User: A lone tryptophan lies among the strands of the site on this target, an HPr-rel-A system PqqD family peptide chaperone from Chromatiales. What can we learn about designing a minibinder for it?

Target sequence: MNSGTHRWSVLPDTVLHWYCADDETLVYYEQAGTTHLLTATSAEALRFLEYNEANIGELVAVVSQTLTLDVDGDDEFFFLMEALVEQLQKLGLIEACAH

Starting binder: EEEEEAEEFLKLFRNYNFLMFLVEFSEIFEAFENNEEALKELLKIMRKYARYYAEAISEGNKKKEKEIDEELHEELEKLLQ

In silico complex, binder last:
């Protein structure tokens, strides 16, 4: 089993405050007291995980479709998404779900 | 050489696509509650310094990275007084 099969979601007690202007996004993570400037890719991934569970493949599909990115067969985008998820987990924003 | 360029591209792509400015000022919470003008200015500041930081990383200039961090901190203090 690799980490690519884990399903991820935002932690249940997380409170996020969003501000979006001109395709850029600030998010304030109330419990941690941190503010993040998110790219479009990061913001779409986190927004999806706020209300959904997903594995890396599902995140790649949703984010690339939403942002109209051509990522067919692109291992680099999959690797990017894995790195994104790892960073979100380190920040305490998401966790791996039980199956 | 192509492997080195791909690795450098991935580093830049990660830094630019997932910019993590960990700013811990209690005053930021107040801006998110009721001060949209402060939020617009905060976004502009973080965007500006994210670009400076990405450029310093691409040049391998660690001194510039530190100077950028210090300048960002000063600008945030002025904004959030």
């Amino acid at each position: 089993m690799n980490s690519g099969t884990h399903r991820w979601s935002v932690l249940p007690d997380t409170v996020l405050h969003w501000y979006c202007a001109d395709d850029e996004t600030l998010v304030y993570y109330e419990q941690a007291g941190t503010t993040h400037l998110l790219t479009a890719t990061s913001a779409e991934a986190l927004r999806f995980l706020e209300y959904n569970e997903a594995n890396i493949g599902e995140l790649v599909a949703v984010v690339s479709q939403t942002l109209t990115l051509d990522v067919d067969g692109d291992d680099e985008f999959f690797f990017l998404m894995e790195a994104l998820v790892e960073q979100l987990q380190k920040l305490g924003l998401i966790e791996a779900c039980a199956h | 050489e192509e492997e080195e360029e791909a690795e450098e591209f991935l580093k830049l792509f990660r830094n630019y696509n997932f910019l993590m400015f960990l700013v811990e000022f209690s005053e930021i919470f107040e801006a998110f509650e009721n001060n949209e003008e402060a939020l617009k200015e905060l976004l502009k500041i973080m965007r500006k310094y994210a670009r400076y930081y990405a450029e310093a990383i691409s040049e391998g200039n660690k001194k510039k990275e530190k100077e950028i961090d210090e300048e960002l901190h000063e600008e945030l203090e002025k904004l959030l007084q």

Reply: Each candidate mutates the parent, the best binder so far. All structures are computer models, and the binding outcomes are predicted from them, not measured. The starting binder has no reliable placement on the target.

User: What do Arg14Ile, in the binder's first strand, and Asn17Ser, in a loop, do together?

Reply: The pair is predicted to weaken binding. Neither parent nor candidate docks convincingly, so contacts offer no explanation.

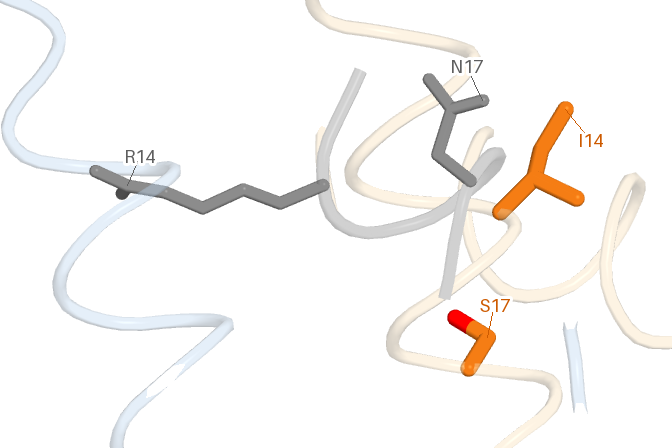
Arg14Ile and Asn17Ser, overlaid with no target residue in range; close-ups show old side chains gray, new ones orange and target residues blue. Throughout, dashed lines are the polar contacts of just the one model drawn; the discussion ignores those that don't recur across predictions.

User: And Leu43Trp, in the second helix?

Reply: Predicted binding weakens. The indole adds bulk, but with the placement still uncertain, a clash is only a guess.

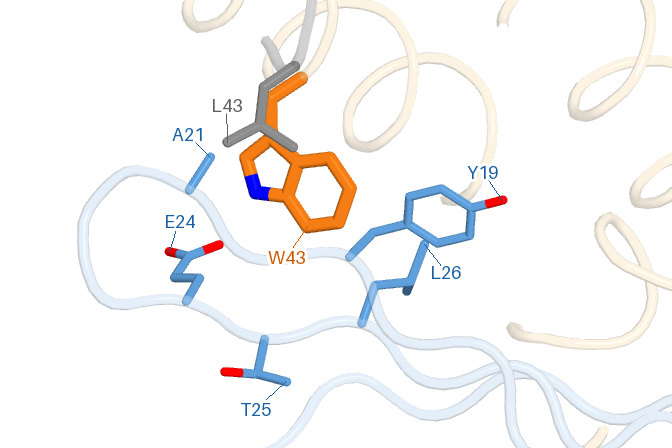
Leu43Trp near target Tyr19, Glu24 and Leu26.

User: What about Leu43Val?

Reply: It is predicted to leave binding essentially unchanged. The smaller side chain does not settle the pose either, and the starting design remains the parent.

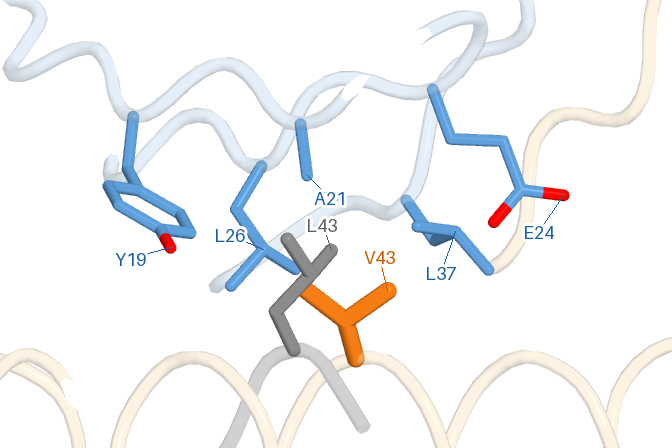
Leu43Val near target Tyr19, Glu24 and Leu26.

User: How do Phe21Leu and Glu24Ile fare in the second strand?

Reply: Together they are predicted to weaken binding. An aromatic ring and a charge both go, and without a trustworthy pose neither can be singled out.

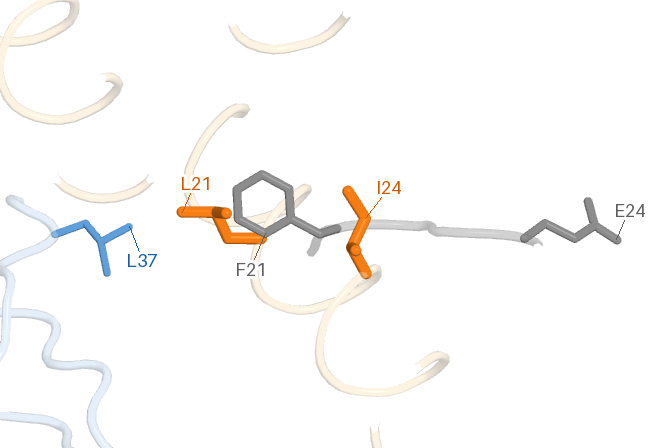
Phe21Leu and Glu24Ile with target Leu37.

User: And Leu22Thr, in the same strand?

Reply: This is predicted to strengthen binding greatly. A defined pose emerges, with Thr22 resting against the target's Thr34 and His36 and hydrogen bonding to the histidine. Threonine favors strands and has a hydroxyl that leucine lacks, which plausibly suits these polar neighbors. This candidate becomes the parent.

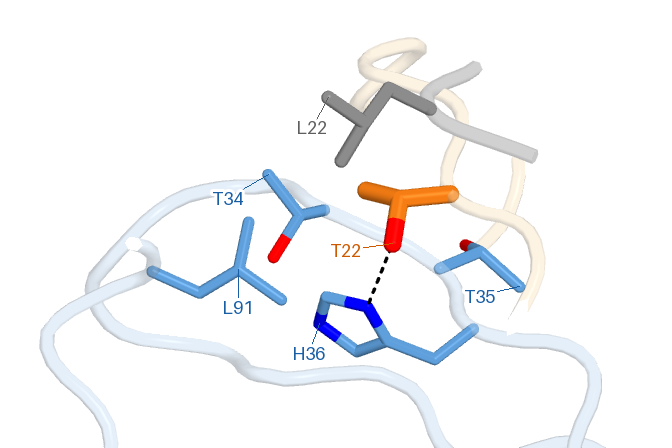
Leu22Thr beside target Thr34, Thr35 and His36.

User: What does Phe29Trp do in the first helix?

Reply: Little change in binding is predicted. Phenylalanine touches the target's His17, Tyr28 and Glu30, whereas tryptophan keeps only Tyr28. Binder Leu19 picks up target Leu80, perhaps compensating. Phe29 stays.

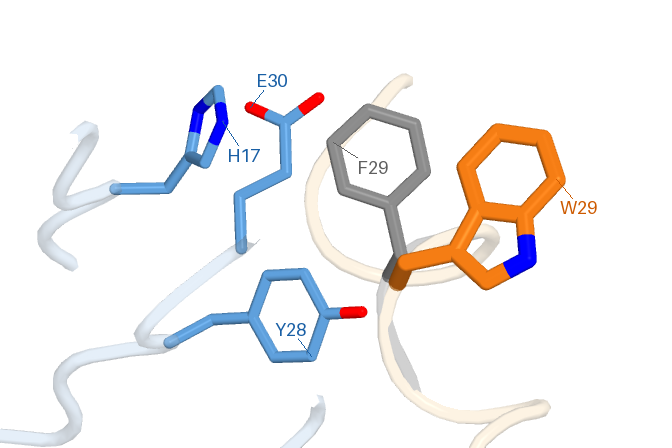
Phe29Trp with target His17, Tyr28 and Glu30.

User: And Met46Trp, in the second helix?

Reply: It is predicted to weaken binding sharply. Methionine lies against the target's Thr35 and Leu37; with tryptophan, the pose becomes unreliable. A rigid indole probably cannot fit where a slim, flexible chain does.

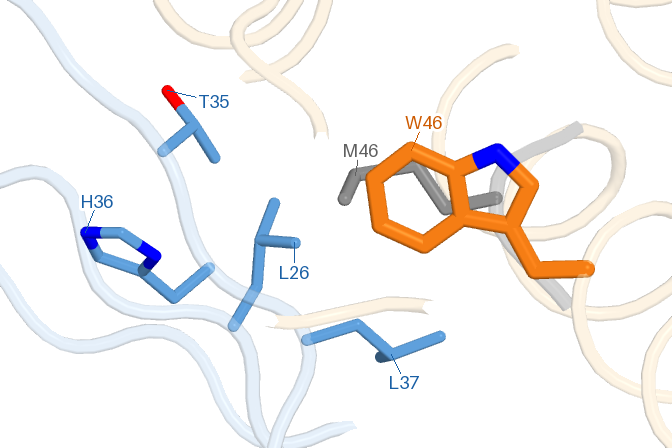
Met46Trp with target Leu26, Thr35 and Leu37.

User: What about Glu24Asp, in the second strand?

Reply: The model predicts stronger binding. Both acids contact target Thr34, but binder Ser26 now also lies against target Gly33. The shorter side chain may let the neighboring helix sit closer. Asp24 joins Thr22 in the parent.

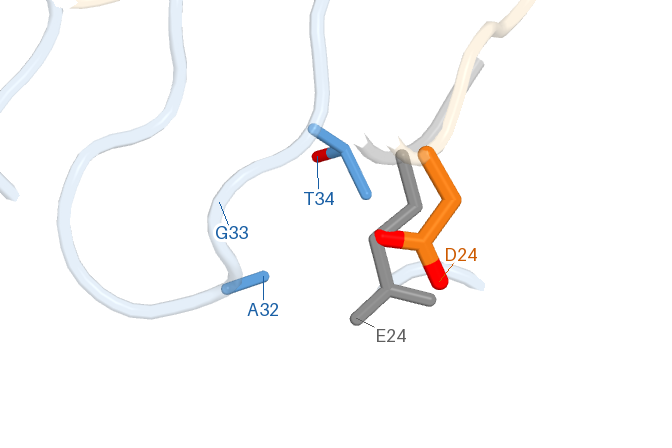
Glu24Asp beside target Ala32, Gly33 and Thr34.

User: How does Leu19Glu go, in the loop before that strand?

Reply: Predicted binding holds about level. Both residues make backbone hydrogen bonds with the target's Thr39 and Ser42 and touch its Leu80. Glutamate gives up target Leu84 but adds packing and a hydrogen bond with Thr39, apparently an even trade. The parent keeps leucine.

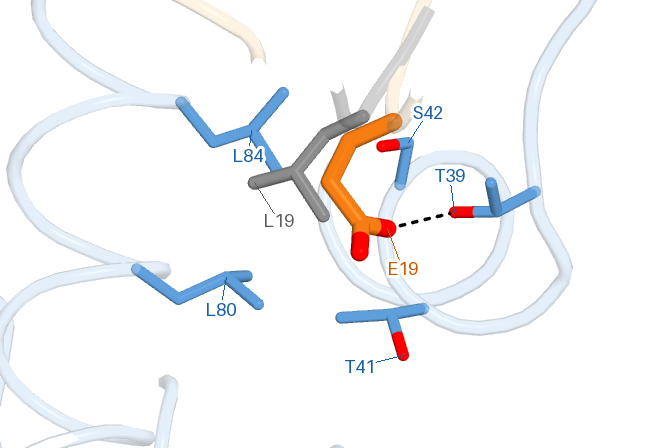
Leu19Glu with target Thr39, Ser42, Leu80 and Leu84.

User: And Arg14Tyr with Thr22Ala?

Reply: The combination is predicted to weaken binding substantially. Position 14 has no lasting target contact either way. Ala22 loses target His36, hydrogen bond included, and only grazes Thr34, while binder Met20 leaves the target's Leu38, Leu88 and Leu91. Losing threonine is the likelier cause, though this candidate does not isolate it.

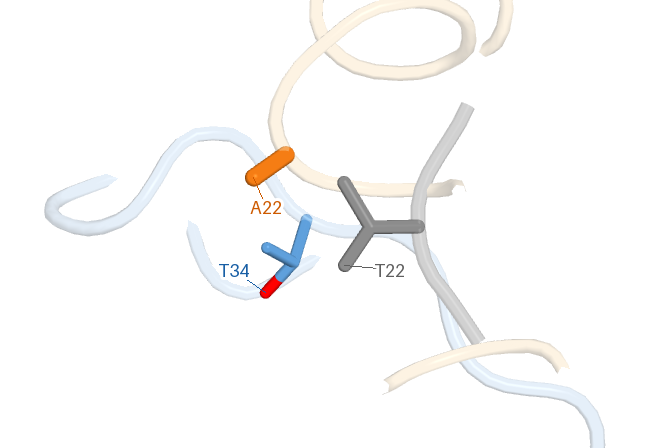
Thr22Ala with target Thr34.

User: What happens with Phe32His, in the first helix?

Reply: Much weaker binding is predicted. Phenylalanine nestles among the target's His17, Trp18, Leu26 and Tyr28, while histidine holds no stable contact. Binder Ser26 trades its hydrogen bond to target Tyr28 for packing, and binder Ile28 leaves target Thr35, although binder Met46 gains target His36. This largely aromatic patch seems to need a nonpolar ring.

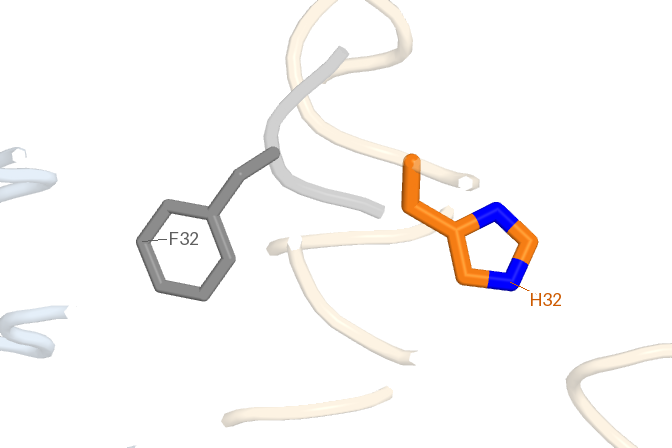
Phe32His, with no target residue near enough to draw.

User: And Met20Leu, in the second strand?

Reply: It is predicted to weaken binding. Methionine reaches the target's Leu38, Gln87, Leu88 and Leu91; leucine retains only Leu38 and Leu91. Binder Ser26 also loses its hydrogen bond to target Tyr28 and its packing against Gly33. Both side chains are hydrophobic, so shape probably makes the difference.

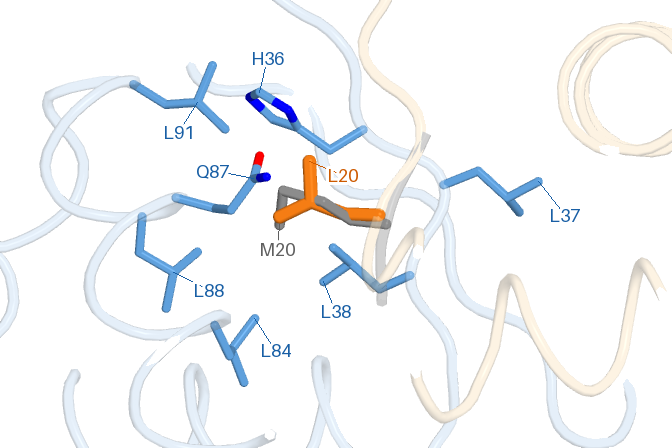
Met20Leu with target Leu38, Gln87, Leu88 and Leu91.

User: What about Leu12Val, in a loop, with Ala50Trp, in the second helix?

Reply: Together they are predicted to strengthen binding. Position 12 makes no persistent target contact before or after. Ala50 only brushes target Leu37, whereas tryptophan packs against it. Covering that hydrophobic side chain may explain the gain, but neither mutation appears alone. Both pass into the parent.

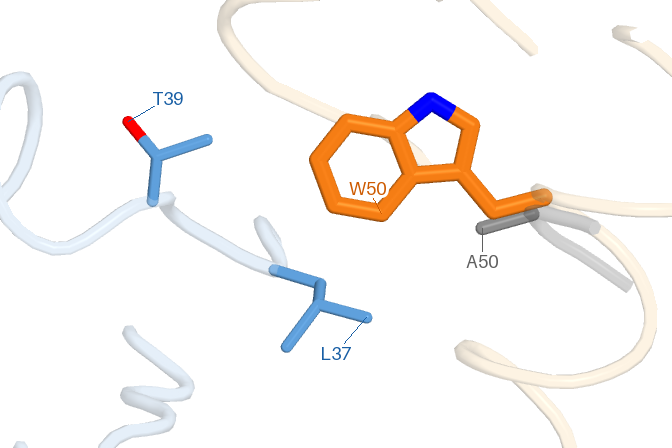
Ala50Trp with target Leu37 and Thr39.

User: And Glu36Arg, also in the second helix?

Reply: A large loss of binding is predicted. Either residue touches target Tyr19, and the only contact lost is between binder Ser26 and target Gly33. That hardly explains so large an effect; the charge reversal may unsettle the binder itself.

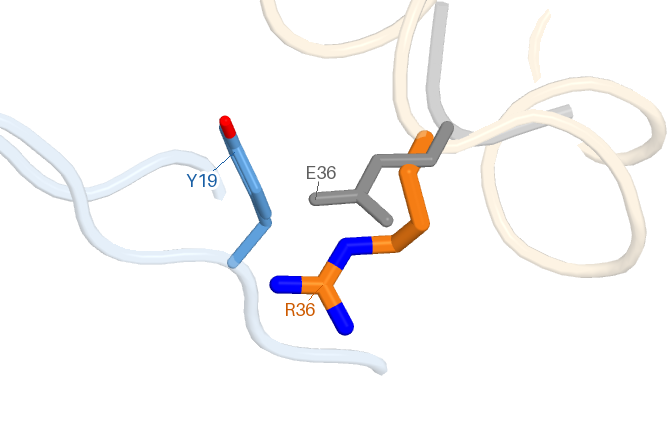
Glu36Arg beside target Tyr19.

User: How do Tyr16His, in the first strand, and Met20Ile fare?

Reply: They are predicted to make little difference to binding. Neither residue at 16 engages the target consistently. Isoleucine keeps methionine's partners and adds the target's His36 and Leu84, so its branching seems to fit better than leucine's, though the accompanying mutation clouds the comparison. The parent stands.

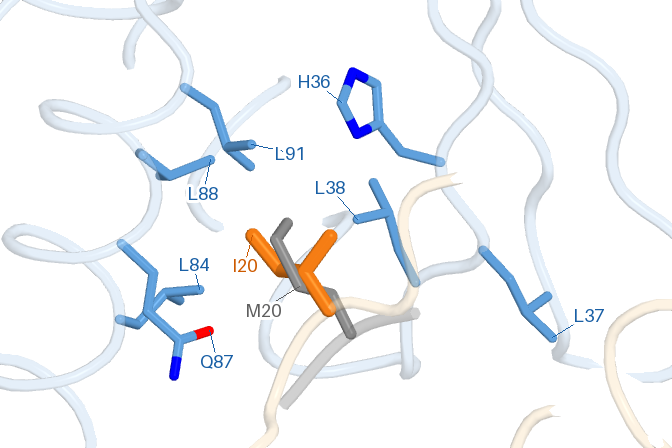
Met20Ile with target His36, Leu38, Leu84, Gln87, Leu88 and Leu91.

User: And Ser26Leu, in the first helix?

Reply: Predicted binding weakens. Serine lies against target Gly33, forms a backbone-to-backbone hydrogen bond with it, and makes another backbone hydrogen bond with target Tyr28. Leucine loses these bonds and merely skims both residues, suggesting that its bulk prevents a close approach.

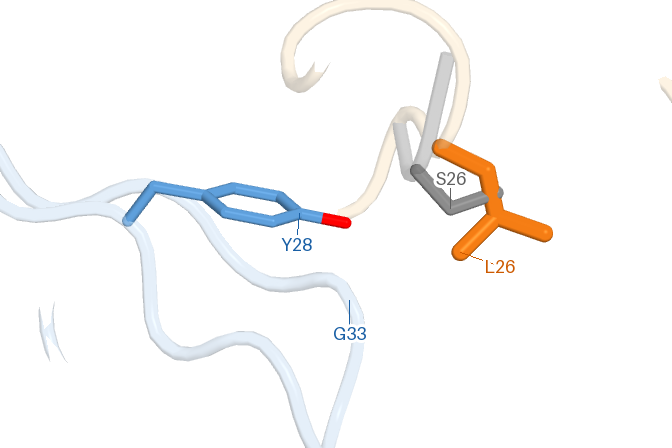
Ser26Leu with target Tyr28 and Gly33.

User: Which design comes out best, and what does this target want?

Reply: The best carries Leu12Val, Leu22Thr, Glu24Asp and Ala50Trp. It has a confidently modeled interface and is predicted to bind far more strongly than the start.

Final binder: EEEEEAEEFLKVFRNYNFLMFTVDFSEIFEAFENNEEALKELLKIMRKYWRYYAEAISEGNKKKEKEIDEELHEELEKLLQ

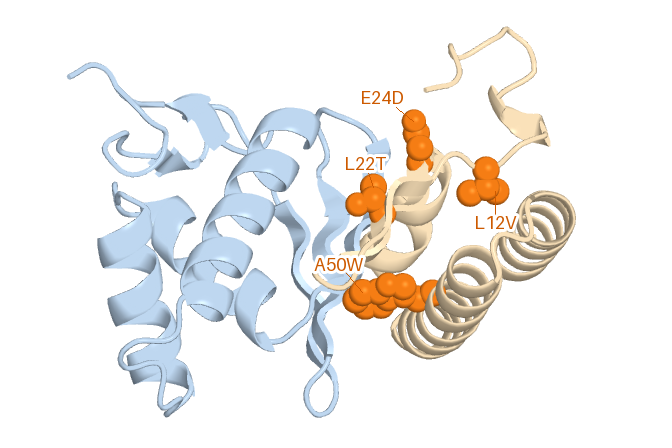
The whole final complex, target pale blue and binder pale orange, with side chains that differ from the start as orange spheres.

The predictions favor a binder strand paired with the target's, with the backbones of binder Phe21 and Val23 hydrogen bonding to target Leu37 and Thr35. Along that strand, they favor threonine at 22 for target His36, the shorter acid at 24, and methionine or perhaps isoleucine at 20 for the target's leucine cluster.

On the binder's helices, they favor a small serine at 26, phenylalanine at 32 against target His17, Leu26 and Tyr28, and glutamate at 36. Target Leu37 is covered by flexible Met46 and by Trp50, whose individual benefit remains an inference. Binder Arg47 adds a salt bridge to target Glu24, though no candidate tests it.

Binder positions 19 and 29 tolerate the alternatives tried. The predictions argue against leucine at 20, 22 or 26, histidine at 32, arginine at 36, and tryptophan at 46 or, less certainly, 43.